The target is an acylphosphatase from Chloroflexota: MKTVELTVRGRVQGVGFRIFVAMTADRLKISGWVKNLPDGSVQIRATAPRLVIDELITAIGVGPRGSRVEQVETRKQKTPGNLPGGFEIRQGFAIAEFRDGGDG

The starting binder is a nanobody, numbered sequentially along its chain: QVQLVESGGALVQPGGSLRLSCAASGFTLGNVLMRWYRQAPGKEREWVAGINTGDGTTDYEDSVKGRFTISRDDARNTVYLQMNSLKPEDTAVYYCAKTDLSDKGINKEYWGQGTQVTVSS

Folding the sequences together gives this model.
């Protein structure tokens, strides 16, 4: 089991990207989460065998229709002691003037 | 308040079919991720199927692919799971879930109470 943090840059917010990541992670049985960052990127935390993480990274590079993935940065992370029971979509930040409703 | 109510679970013979319903209230089905999970006795909950209601994309766990179909009816605010060619291995409590994409800073999933599907001779 490995844990990675992925930072995905490009046209990746407002295009259903978080839902795409969550659906891919469900099928691959990946534990973790995905959230939007204020700089326009998408951050993903994934815990899975290395080959499964590689499959996720490949899928992310394609992305959903309407996205354009320009960069995927990978950082190793320590595996947390309490893994989430599945893959979550997280609120990336609390901004009073910005709502993250219904968009993946 | 988000509520999900599953129905349609029954006892059925192997090879049979069932359609499960997940009636949603407290939100509309546009642009959300709706999922079906199942949990068999003594096993961990497993993901079965998902639908992105924004673009209609669906995906399935490998063991149900080709047999199960997730769909939605926006007029009834309901998500369905059509289950064909049922096997004893499909016996489980089936749960509908919504991942909260919308408002506040806490990530959570909303779950229904579940509906029992039993496939046996």
């Amino acid at each position: 089991m490995k844990t990675v943090e992925l930072t995905v840059r490009g046209r990746v917010q407002g295009v259903g990207f978080r839902i795409f990541v969550a659906m891919t992670a469900d099928r691959l049985k990946i534990s973790g989460w995905v959230k939007n960052l204020p700089d326009g990127s998408v951050q993903i935390r994934a815990t899975a065998p290395r080959l499964v993480i590689d499959e996720l990274i490949t899928a992310i590079g394609v992305g959903p229709r309407g996205s354009r993935v320009e960069q995927v940065e990978t950082r190793k992370q320590k595996t947390p002691g309490n893994l989430p029971g599945g893959f979550e979509i997280r609120q990336g930040f609390a901004i009073a003037e910005f709502r993250d409703g219904g968009d993946g | 308040q988000v509520q999900l109510v599953e129905s349609g679970g029954a006892l059925v013979q192997p090879g049979g079919s069932l359609r499960l319903s997940c009636a949603a209230s407290g939100f509309t089905l546009g642009n959300v991720l709706m999922r079906w999970y199942r949990q068999a006795p003594g096993k961990e909950r497993e993901w079965v199927a998902g639908i992105n209601t924004g673009d209609g994309t669906t995906d399935y766990e490998d063991s149900v692919k080709g047999r199960f179909t997730i769909s939605r009816d926006d007029a009834r605010n309901t998500v369905y799971l059509q289950m064909n060619s049922l096997k004893p291995e499909d016996t489980a409590v089936y749960y509908c879930a919504k991942t909260d994409l919308s408002d506040k800073g806490i990530n959570k999933e909303y779950w229904g109470q579940g509906t029992q599907v039993t496939v046996s001779s």

All structures here are computed models of the two proteins together, and every binding outcome is predicted from them rather than measured.

## Mutant 1: Leu33Tyr

Leu33, in the binder's CDR1, rests against Ile19 and Met23 on a target helix. With tyrosine in its place, predicted affinity decreases sharply. The mutant has no reliably modelled pose, perhaps because the larger ring does not fit in this setting. The starting design remains the parent, the best design so far, which only an improved mutant replaces.

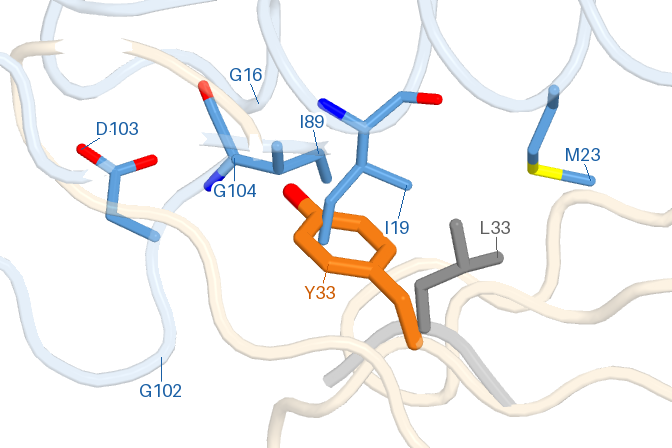
Leu33Tyr is overlaid on the parent's pose near target Ile19 and Met23, with the old side chain gray, the new one orange and target residues blue. Dashes in these pictures mark polar contacts in a single prediction; the discussion ignores those that don't recur across predictions.

## Mutant 2: Asn31Pro, Asn52Phe, Gly105Glu

Asn31 in CDR1 contacts target Gly102, Asn52 in CDR2 contacts target Ile19, and Gly105 in CDR3 grazes target Gln91. The triple mutant is a much poorer predicted binder, with no dependable pose. Adding proline or removing glycine could distort a loop, but no single substitution can be blamed.

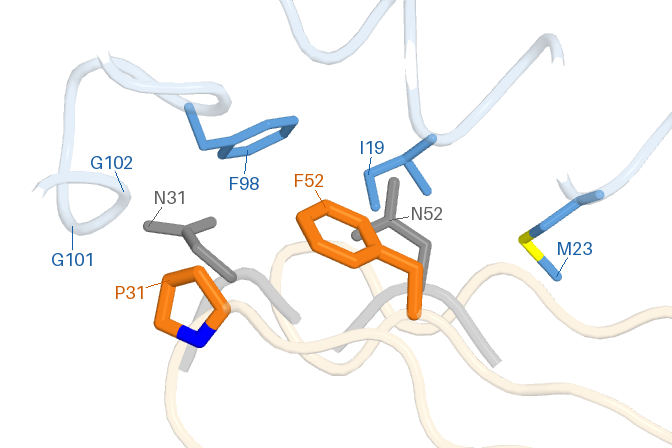
Asn52Phe and Asn31Pro are shown with target Ile19, Met23 and Gly102.

## Mutant 3: Arg35Lys, Lys104Tyr, Asn107Val

Arg35 in CDR1 forms a salt bridge with target Asp26 and a hydrogen bond to the target's Phe87 backbone. In CDR3, Lys104 brushes target Gln91, while Asn107 hydrogen-bonds to target Glu88 and leans on neighbouring Arg90. Predicted binding is greatly reduced, and the binder's placement becomes uncertain. Lysine may not reproduce arginine's bonding, and valine's side chain cannot hydrogen-bond at all.

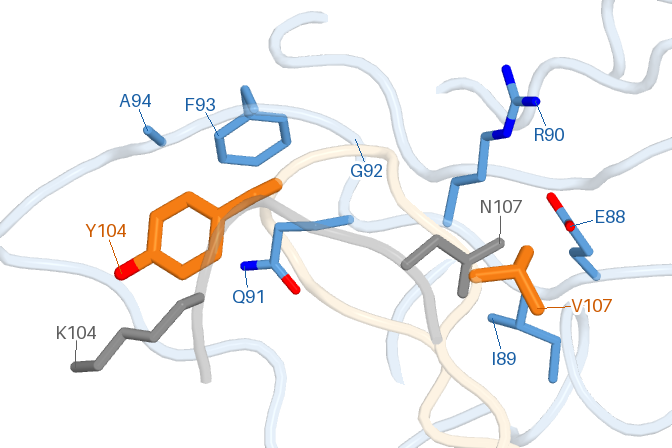
Asn107Val and Lys104Tyr are overlaid on the parent's pose beside target Glu88, Arg90 and Gln91.

## Mutant 4: Asn107Leu

Binder Asn107, the partner of target Glu88 and Arg90, now changes alone. The mutant comes out far behind in the prediction and yields no trustworthy complex. Leucine is similar in size but nonpolar, which suggests that polarity matters here.

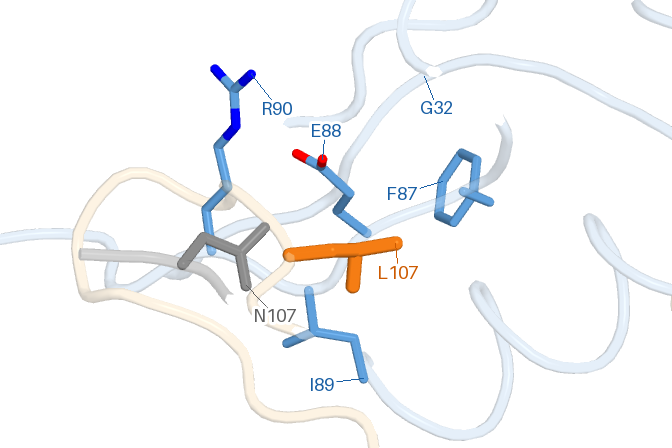
Asn107Leu is overlaid on the parent's pose near target Glu88, Ile89 and Arg90.

## Mutant 5: Thr58Phe

Thr58 in CDR2 makes only glancing contact with target Met23. Phenylalanine here is expected to reduce affinity. The model settles on no clear pose, and so slight an original contact does not explain the loss.

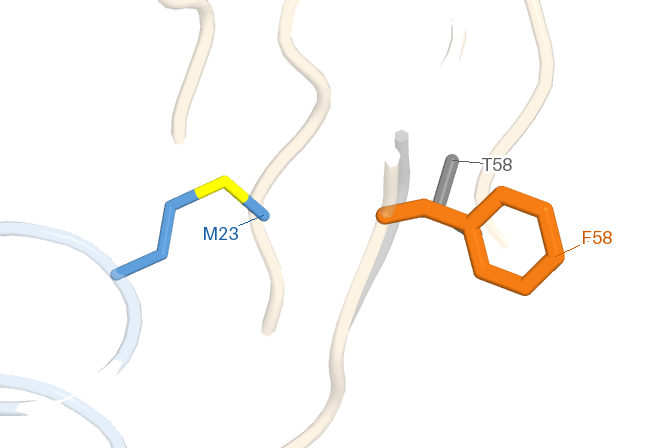
Thr58Phe is shown with target Met23.

## Mutant 6: Leu33Tyr, Ile51Tyr, Asn107Gln

Binder Leu33 lies on target Ile19 and Met23, Ile51 in CDR2 just reaches that methionine, and binder Asn107 engages target Glu88 and Arg90. Predicted affinity increases, and this mutant becomes the parent.

The pose shifts. Tyr33 covers target Ile19, Ala22 and Met23 and hydrogen-bonds to Asp26 on the same helix, a good match for a nonpolar ring tipped with a hydroxyl. Tyr51 still only skims Met23, and Gln107 rests on Glu88 without the hydrogen bond. Binder Asp59 gains contact with Met23, while binder Lys65 approaches the like-charged target Arg27. Since Leu33Tyr alone fares badly, it apparently needs one or both of its companions.

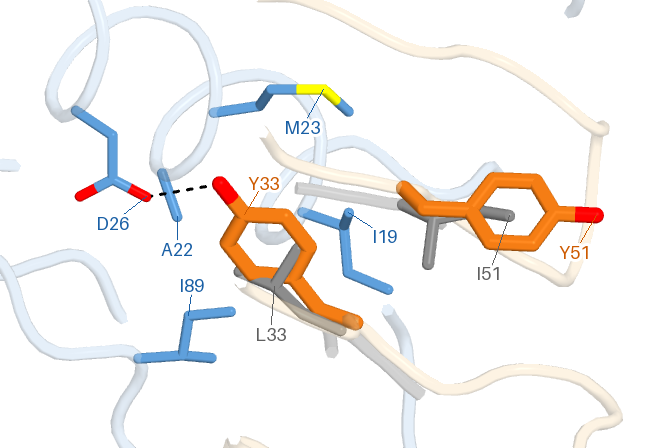
Leu33Tyr and Ile51Tyr are shown with target Ile19, Ala22, Met23 and Asp26.

## Mutant 7: Tyr33Val

The new parent's Tyr33 spans target Ile19, Ala22, Met23 and Asp26. Valine makes this a far poorer predicted binder, without a reliable pose. The short side chain probably covers too little of the helix, and it has no hydroxyl for Asp26.

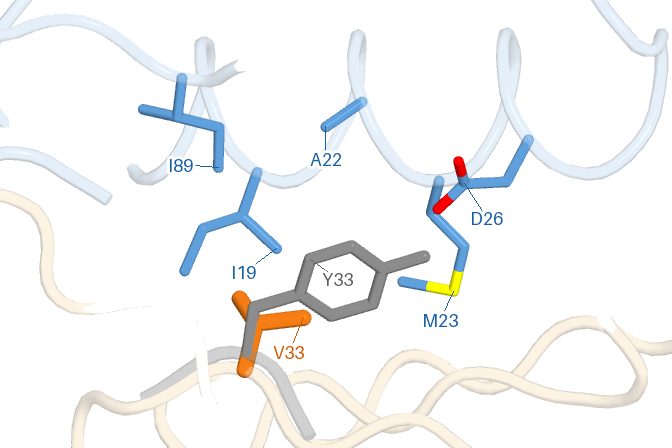
Tyr33Val is overlaid on the parent's pose against target Ile19, Ala22, Met23 and Asp26.

## Mutant 8: Asp59Tyr

Asp59 in CDR2 touches target Met23 and Arg27 and forms a salt bridge with the arginine. Predicted affinity decreases steeply with tyrosine, and no convincing complex emerges. Losing the charge pair and adding bulk are both plausible causes.

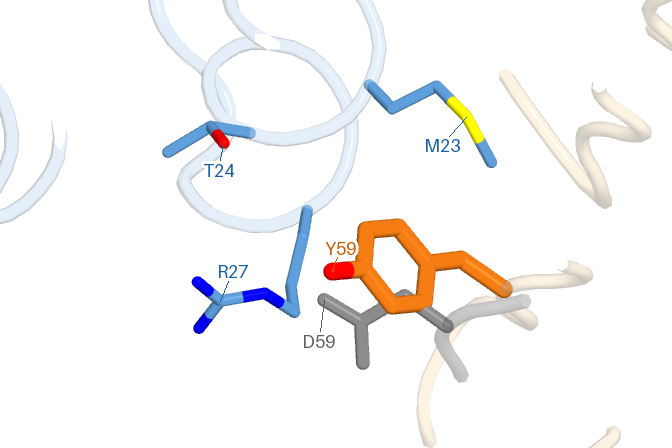
Asp59Tyr is shown with target Met23, Thr24 and Arg27.

## Mutant 9: Tyr33Leu, Lys104Tyr, Gln107Asp

In the parent, Tyr33 sits on the target helix and bonds to its Asp26, Lys104 has no consistent partner, and Gln107 touches target Glu88. The mutant comes out behind in the prediction.

In a shifted pose, Leu33 retains only target Ile19 and Met23. Tyr104 meets target Leu37 and Pro38, and Asp107 lies against target Arg90 and Gln91, bonding to the latter's backbone. Binder Leu101 gains Ile19, but binder Asp59 loses Met23. The added CDR3 contacts seemingly fail to offset the losses along the helix.

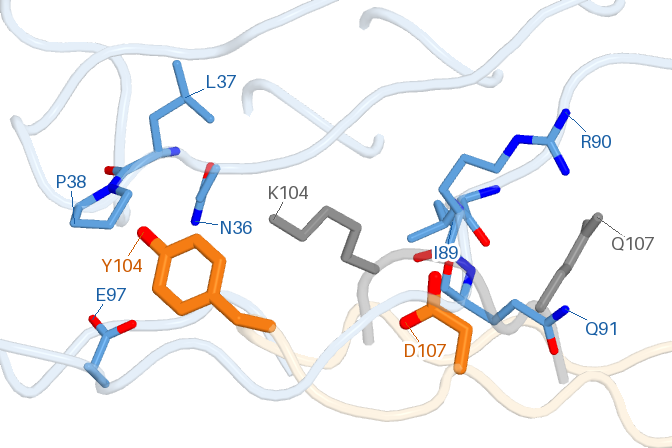
Lys104Tyr and Gln107Asp appear near target Leu37, Pro38, Arg90 and Gln91, with the parent overlaid on the new pose.

## Mutant 10: Gly50Asn

Gly50 in CDR2 lies at the edge of contact with target Met23. With asparagine, predicted binding is strongly reduced and the pose is unresolved. There may be too little room here for that side chain.

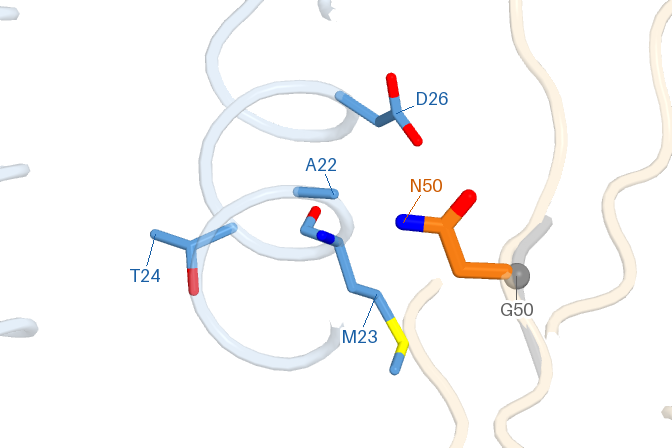
Gly50Asn is overlaid on the parent's pose near target Ala22, Met23 and Asp26.

## Mutant 11: Tyr33Arg, Leu101Val, Ser102Asp

Binder Tyr33 contacts the target helix from Ile19 to Asp26. In CDR3, Leu101 touches target Ile89, and Ser102 shares a backbone-to-backbone hydrogen bond with target Gln91. Together the substitutions are expected to reduce affinity greatly. No firm pose is available to inspect, but arginine's charge may suit the helix's nonpolar patch poorly.

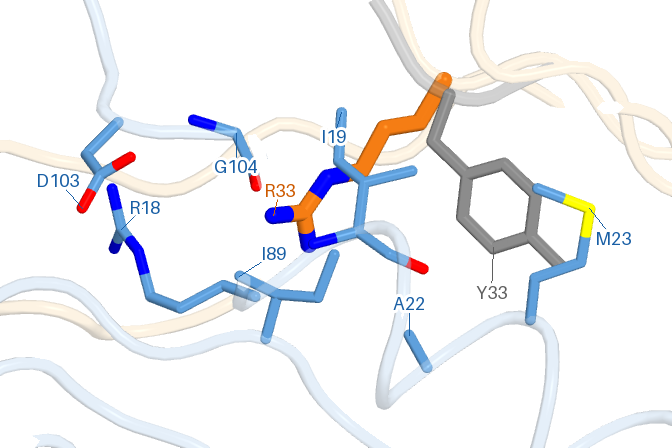
Tyr33Arg is overlaid on the parent's pose near target Arg18, Ile19, Ala22 and Met23.

## Mutant 12: Leu101Val, Ser102Asp, Lys104Asp

These substitutions all fall in CDR3, where Leu101 meets target Ile89, Ser102 bonds to the target's Gln91 backbone, and Lys104 lacks a stable contact. Predicted binding is essentially unchanged, so the parent stays.

Val101 reaches target Ile19 as well as Ile89. Asp102 loses the backbone bond and only grazes target Arg18, while Asp104 remains unpartnered. Gains and losses may cancel. Tolerance of Val101 and Asp102 here points to Arg33 as the likely problem in mutant 11.

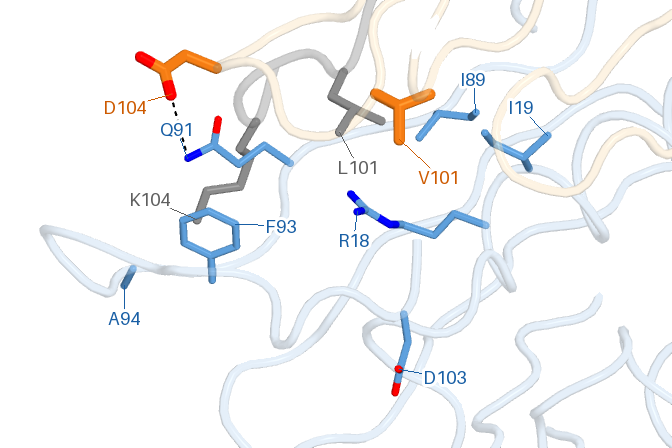
Leu101Val and Lys104Asp are shown with target Arg18, Ile19, Ile89 and Gln91.

## Mutant 13: Tyr33Leu, Tyr51Ile, Asp59Ser

All three binder positions border target Met23, Tyr51 only marginally. Tyr33 also bonds to target Asp26, and Asp59 pairs with target Arg27. The mutant falls far behind in the prediction and cannot be placed with certainty. Removing both polar links to the helix could account for this, although the effects are not separated.

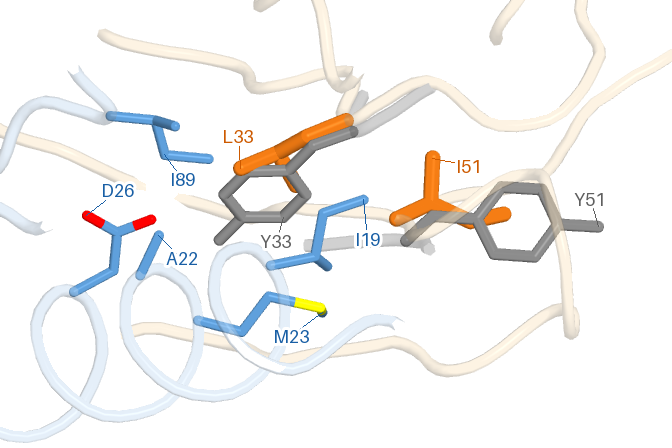
Tyr33Leu and Tyr51Ile are shown with target Ile19, Met23 and Asp26.

## Mutant 14: Gln107Asn

Binder Gln107, resting on target Glu88, returns to the starting asparagine. Predicted binding is improved, and the substitution is carried forward. Asn107 hydrogen-bonds to the backbone of target Ile89 and nestles against Ile89 and Arg90, so the shorter amide seems to fit this strand better.

This new parent differs from mutant 1 only by Tyr51. That residue therefore matters alongside Tyr33, though its faint target contact does not explain why.

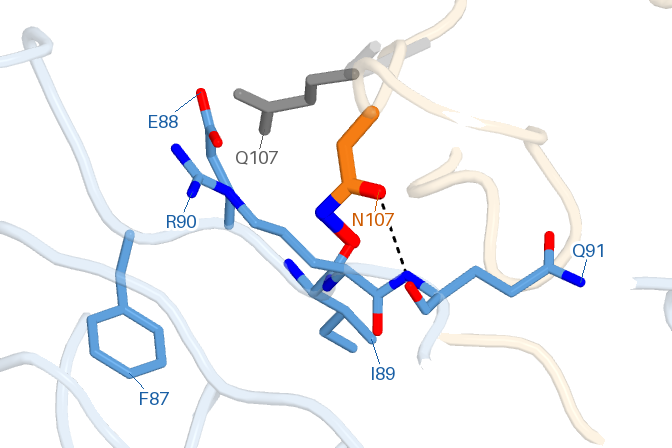
Gln107Asn is shown with target Glu88, Ile89 and Arg90.

## Mutant 15: Tyr33Leu

Binder Tyr33, which contacts target Ile19, Ala22, Met23 and Asp26, reverts to leucine on its own. Predicted affinity decreases markedly. Leu33 keeps Ile19 and Met23 but loses Ala22 and the Asp26 hydrogen bond, and binder Asp59 parts from Met23. With Tyr51 present, tyrosine's reach and hydroxyl at position 33 appear to be worth a great deal.

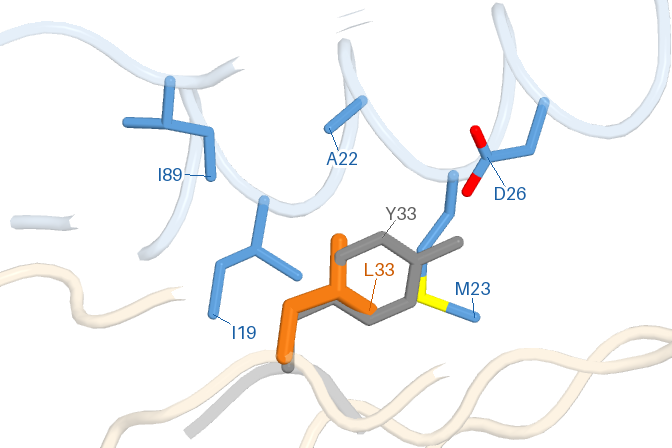
Tyr33Leu is shown with target Ile19, Ala22, Met23 and Asp26.

## Mutant 16: Tyr33Leu, Leu101Val, Ser102Asp

The parent's Tyr33 lies along the target helix, its Leu101 touches target Ile89, and its Ser102 now only brushes target Gln91. This combination is a much poorer predicted binder. Val101 contacts target Arg18 and Ile89, and Asp102 finds no lasting partner. The helix contacts lost in mutant 15 disappear again, making Tyr33Leu the probable cause.

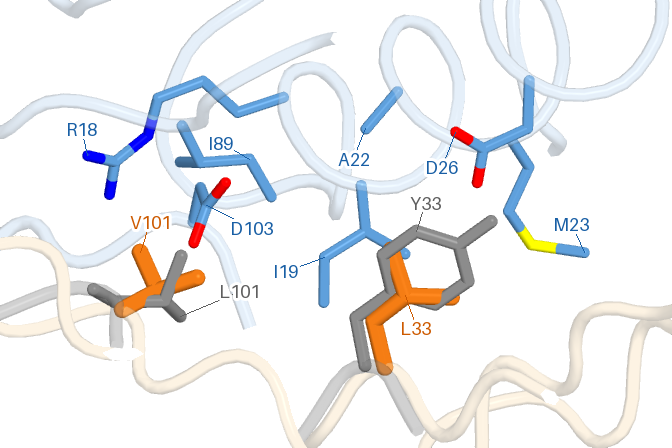
Tyr33Leu and Leu101Val are shown with target Arg18, Ile19, Met23 and Ile89.

## Mutant 17: Leu101Val

Binder Leu101, lying against target Ile89, is shortened to valine with no accompanying change. The mutant comes out ahead in the prediction and becomes the parent.

Val101 contacts the target's Ile19, Ile89 and Asp103, and its backbone hydrogen-bonds to target Arg18. Further bonds form from the binder's Ile106 backbone to target Gln91, and from binder Asn107 to the target's Arg90 backbone. The smaller side chain may let CDR3 settle closer. In mutants 11, 12 and 16, the other sequence differences presumably mask this benefit.

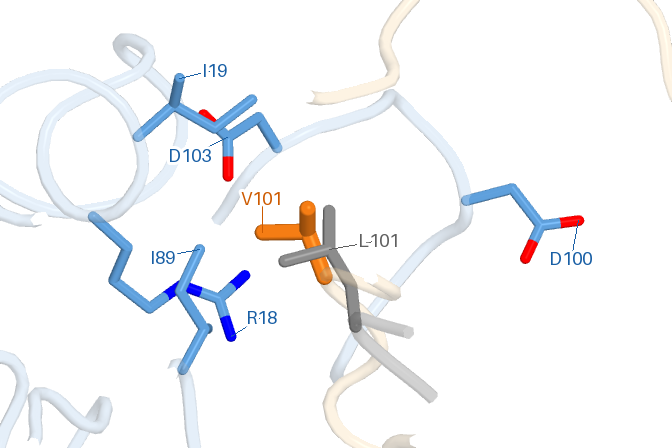
Leu101Val is shown with target Arg18, Ile19, Ile89 and Asp103.

## Mutant 18: Asn107Thr

Binder Asn107 now bonds to the target backbone at Ile89 and Arg90 and touches target Arg90 and Gln91. Threonine leaves predicted affinity about the same, and the parent is retained.

Thr107 rests on Ile89 and bonds to the Gln91 backbone. The backbone bond to target Arg18 passes from binder Val101 to Ser102, and binder Gly105 gains a backbone bond with target Gly92. The binder's own Asp103 loses a salt bridge to target Arg18 and a hydrogen bond to target Asn36. The loop seems to trade one polar network for a comparable one.

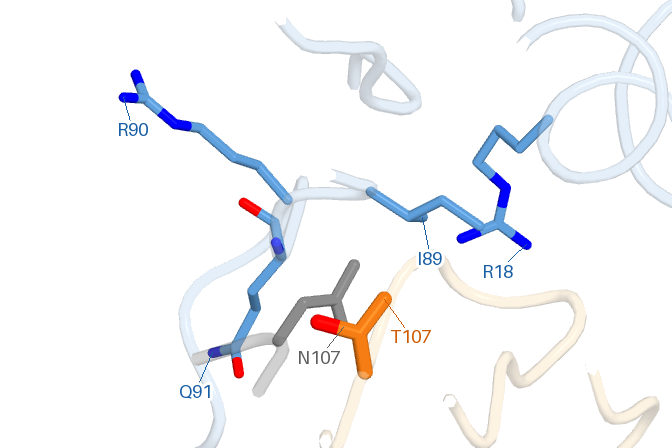
Asn107Thr appears near target Ile89, Arg90 and Gln91, with the parent overlaid on the new pose.

## Mutant 19: Val101Trp

Binder Val101 sits among the target's Ile19, Ile89 and Asp103, with its backbone bonded to target Arg18. Tryptophan is expected to reduce affinity severely. Trp101 keeps only Ile89, binder Asp103 loses target Arg18 and Asn36, and binder Ile106 loses its bond to target Gln91. The bulky ring probably pushes CDR3 out of position.

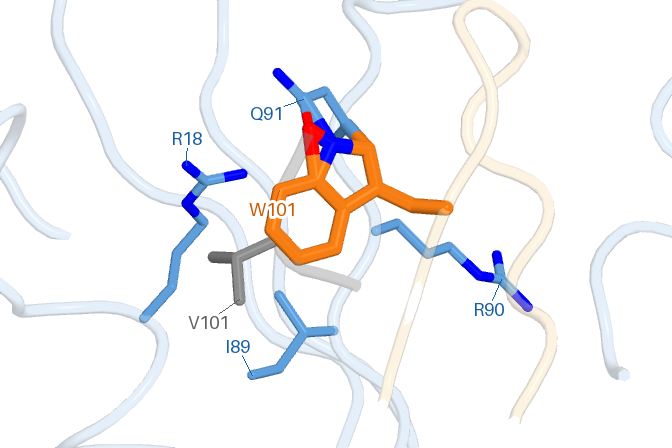
Val101Trp appears near target Arg18, Ile89 and Gln91, with the parent overlaid on the new pose.

## The final design and what the target favors

Mutant 17 is the best design overall: QVQLVESGGALVQPGGSLRLSCAASGFTLGNVYMRWYRQAPGKEREWVAGYNTGDGTTDYEDSVKGRFTISRDDARNTVYLQMNSLKPEDTAVYYCAKTDVSDKGINKEYWGQGTQVTVSS

It carries Leu33Tyr, Ile51Tyr and Leu101Val and is a far better predicted binder than the starting nanobody, with a confidently modelled interface.

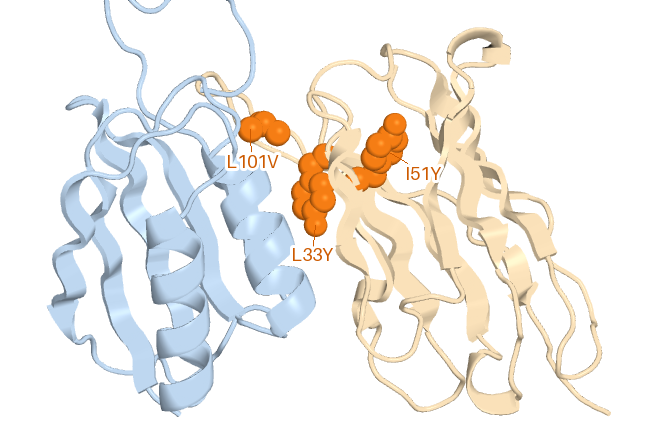
The final complex shows the target in pale blue and the binder in pale orange, with the Tyr33, Tyr51 and Val101 side chains as orange spheres.

Along the target helix, the predictions favor covering nonpolar Ile19, Ala22 and Met23 while pairing with the nearby charges. Tyrosine at binder position 33 covers that patch and bonds to target Asp26, but helps only when accompanied by Tyr51. Binder Arg35 and Trp47 also engage Asp26, and the binder's acidic Asp59 and Glu61 pair with target Arg27 and Lys29, respectively. Of these four, only Asp59 is tested alone.

Around target Ile89 to Gln91, the predictions favor a compact nonpolar residue, valine, at binder position 101 and a small neutral polar one, asparagine or threonine, at 107 to bond with the target backbone. In the binder, they argue against tryptophan at 101, leucine at 107, tyrosine in place of Asp59, the larger residues tried at 50 and 58, and giving up either of the paired tyrosines.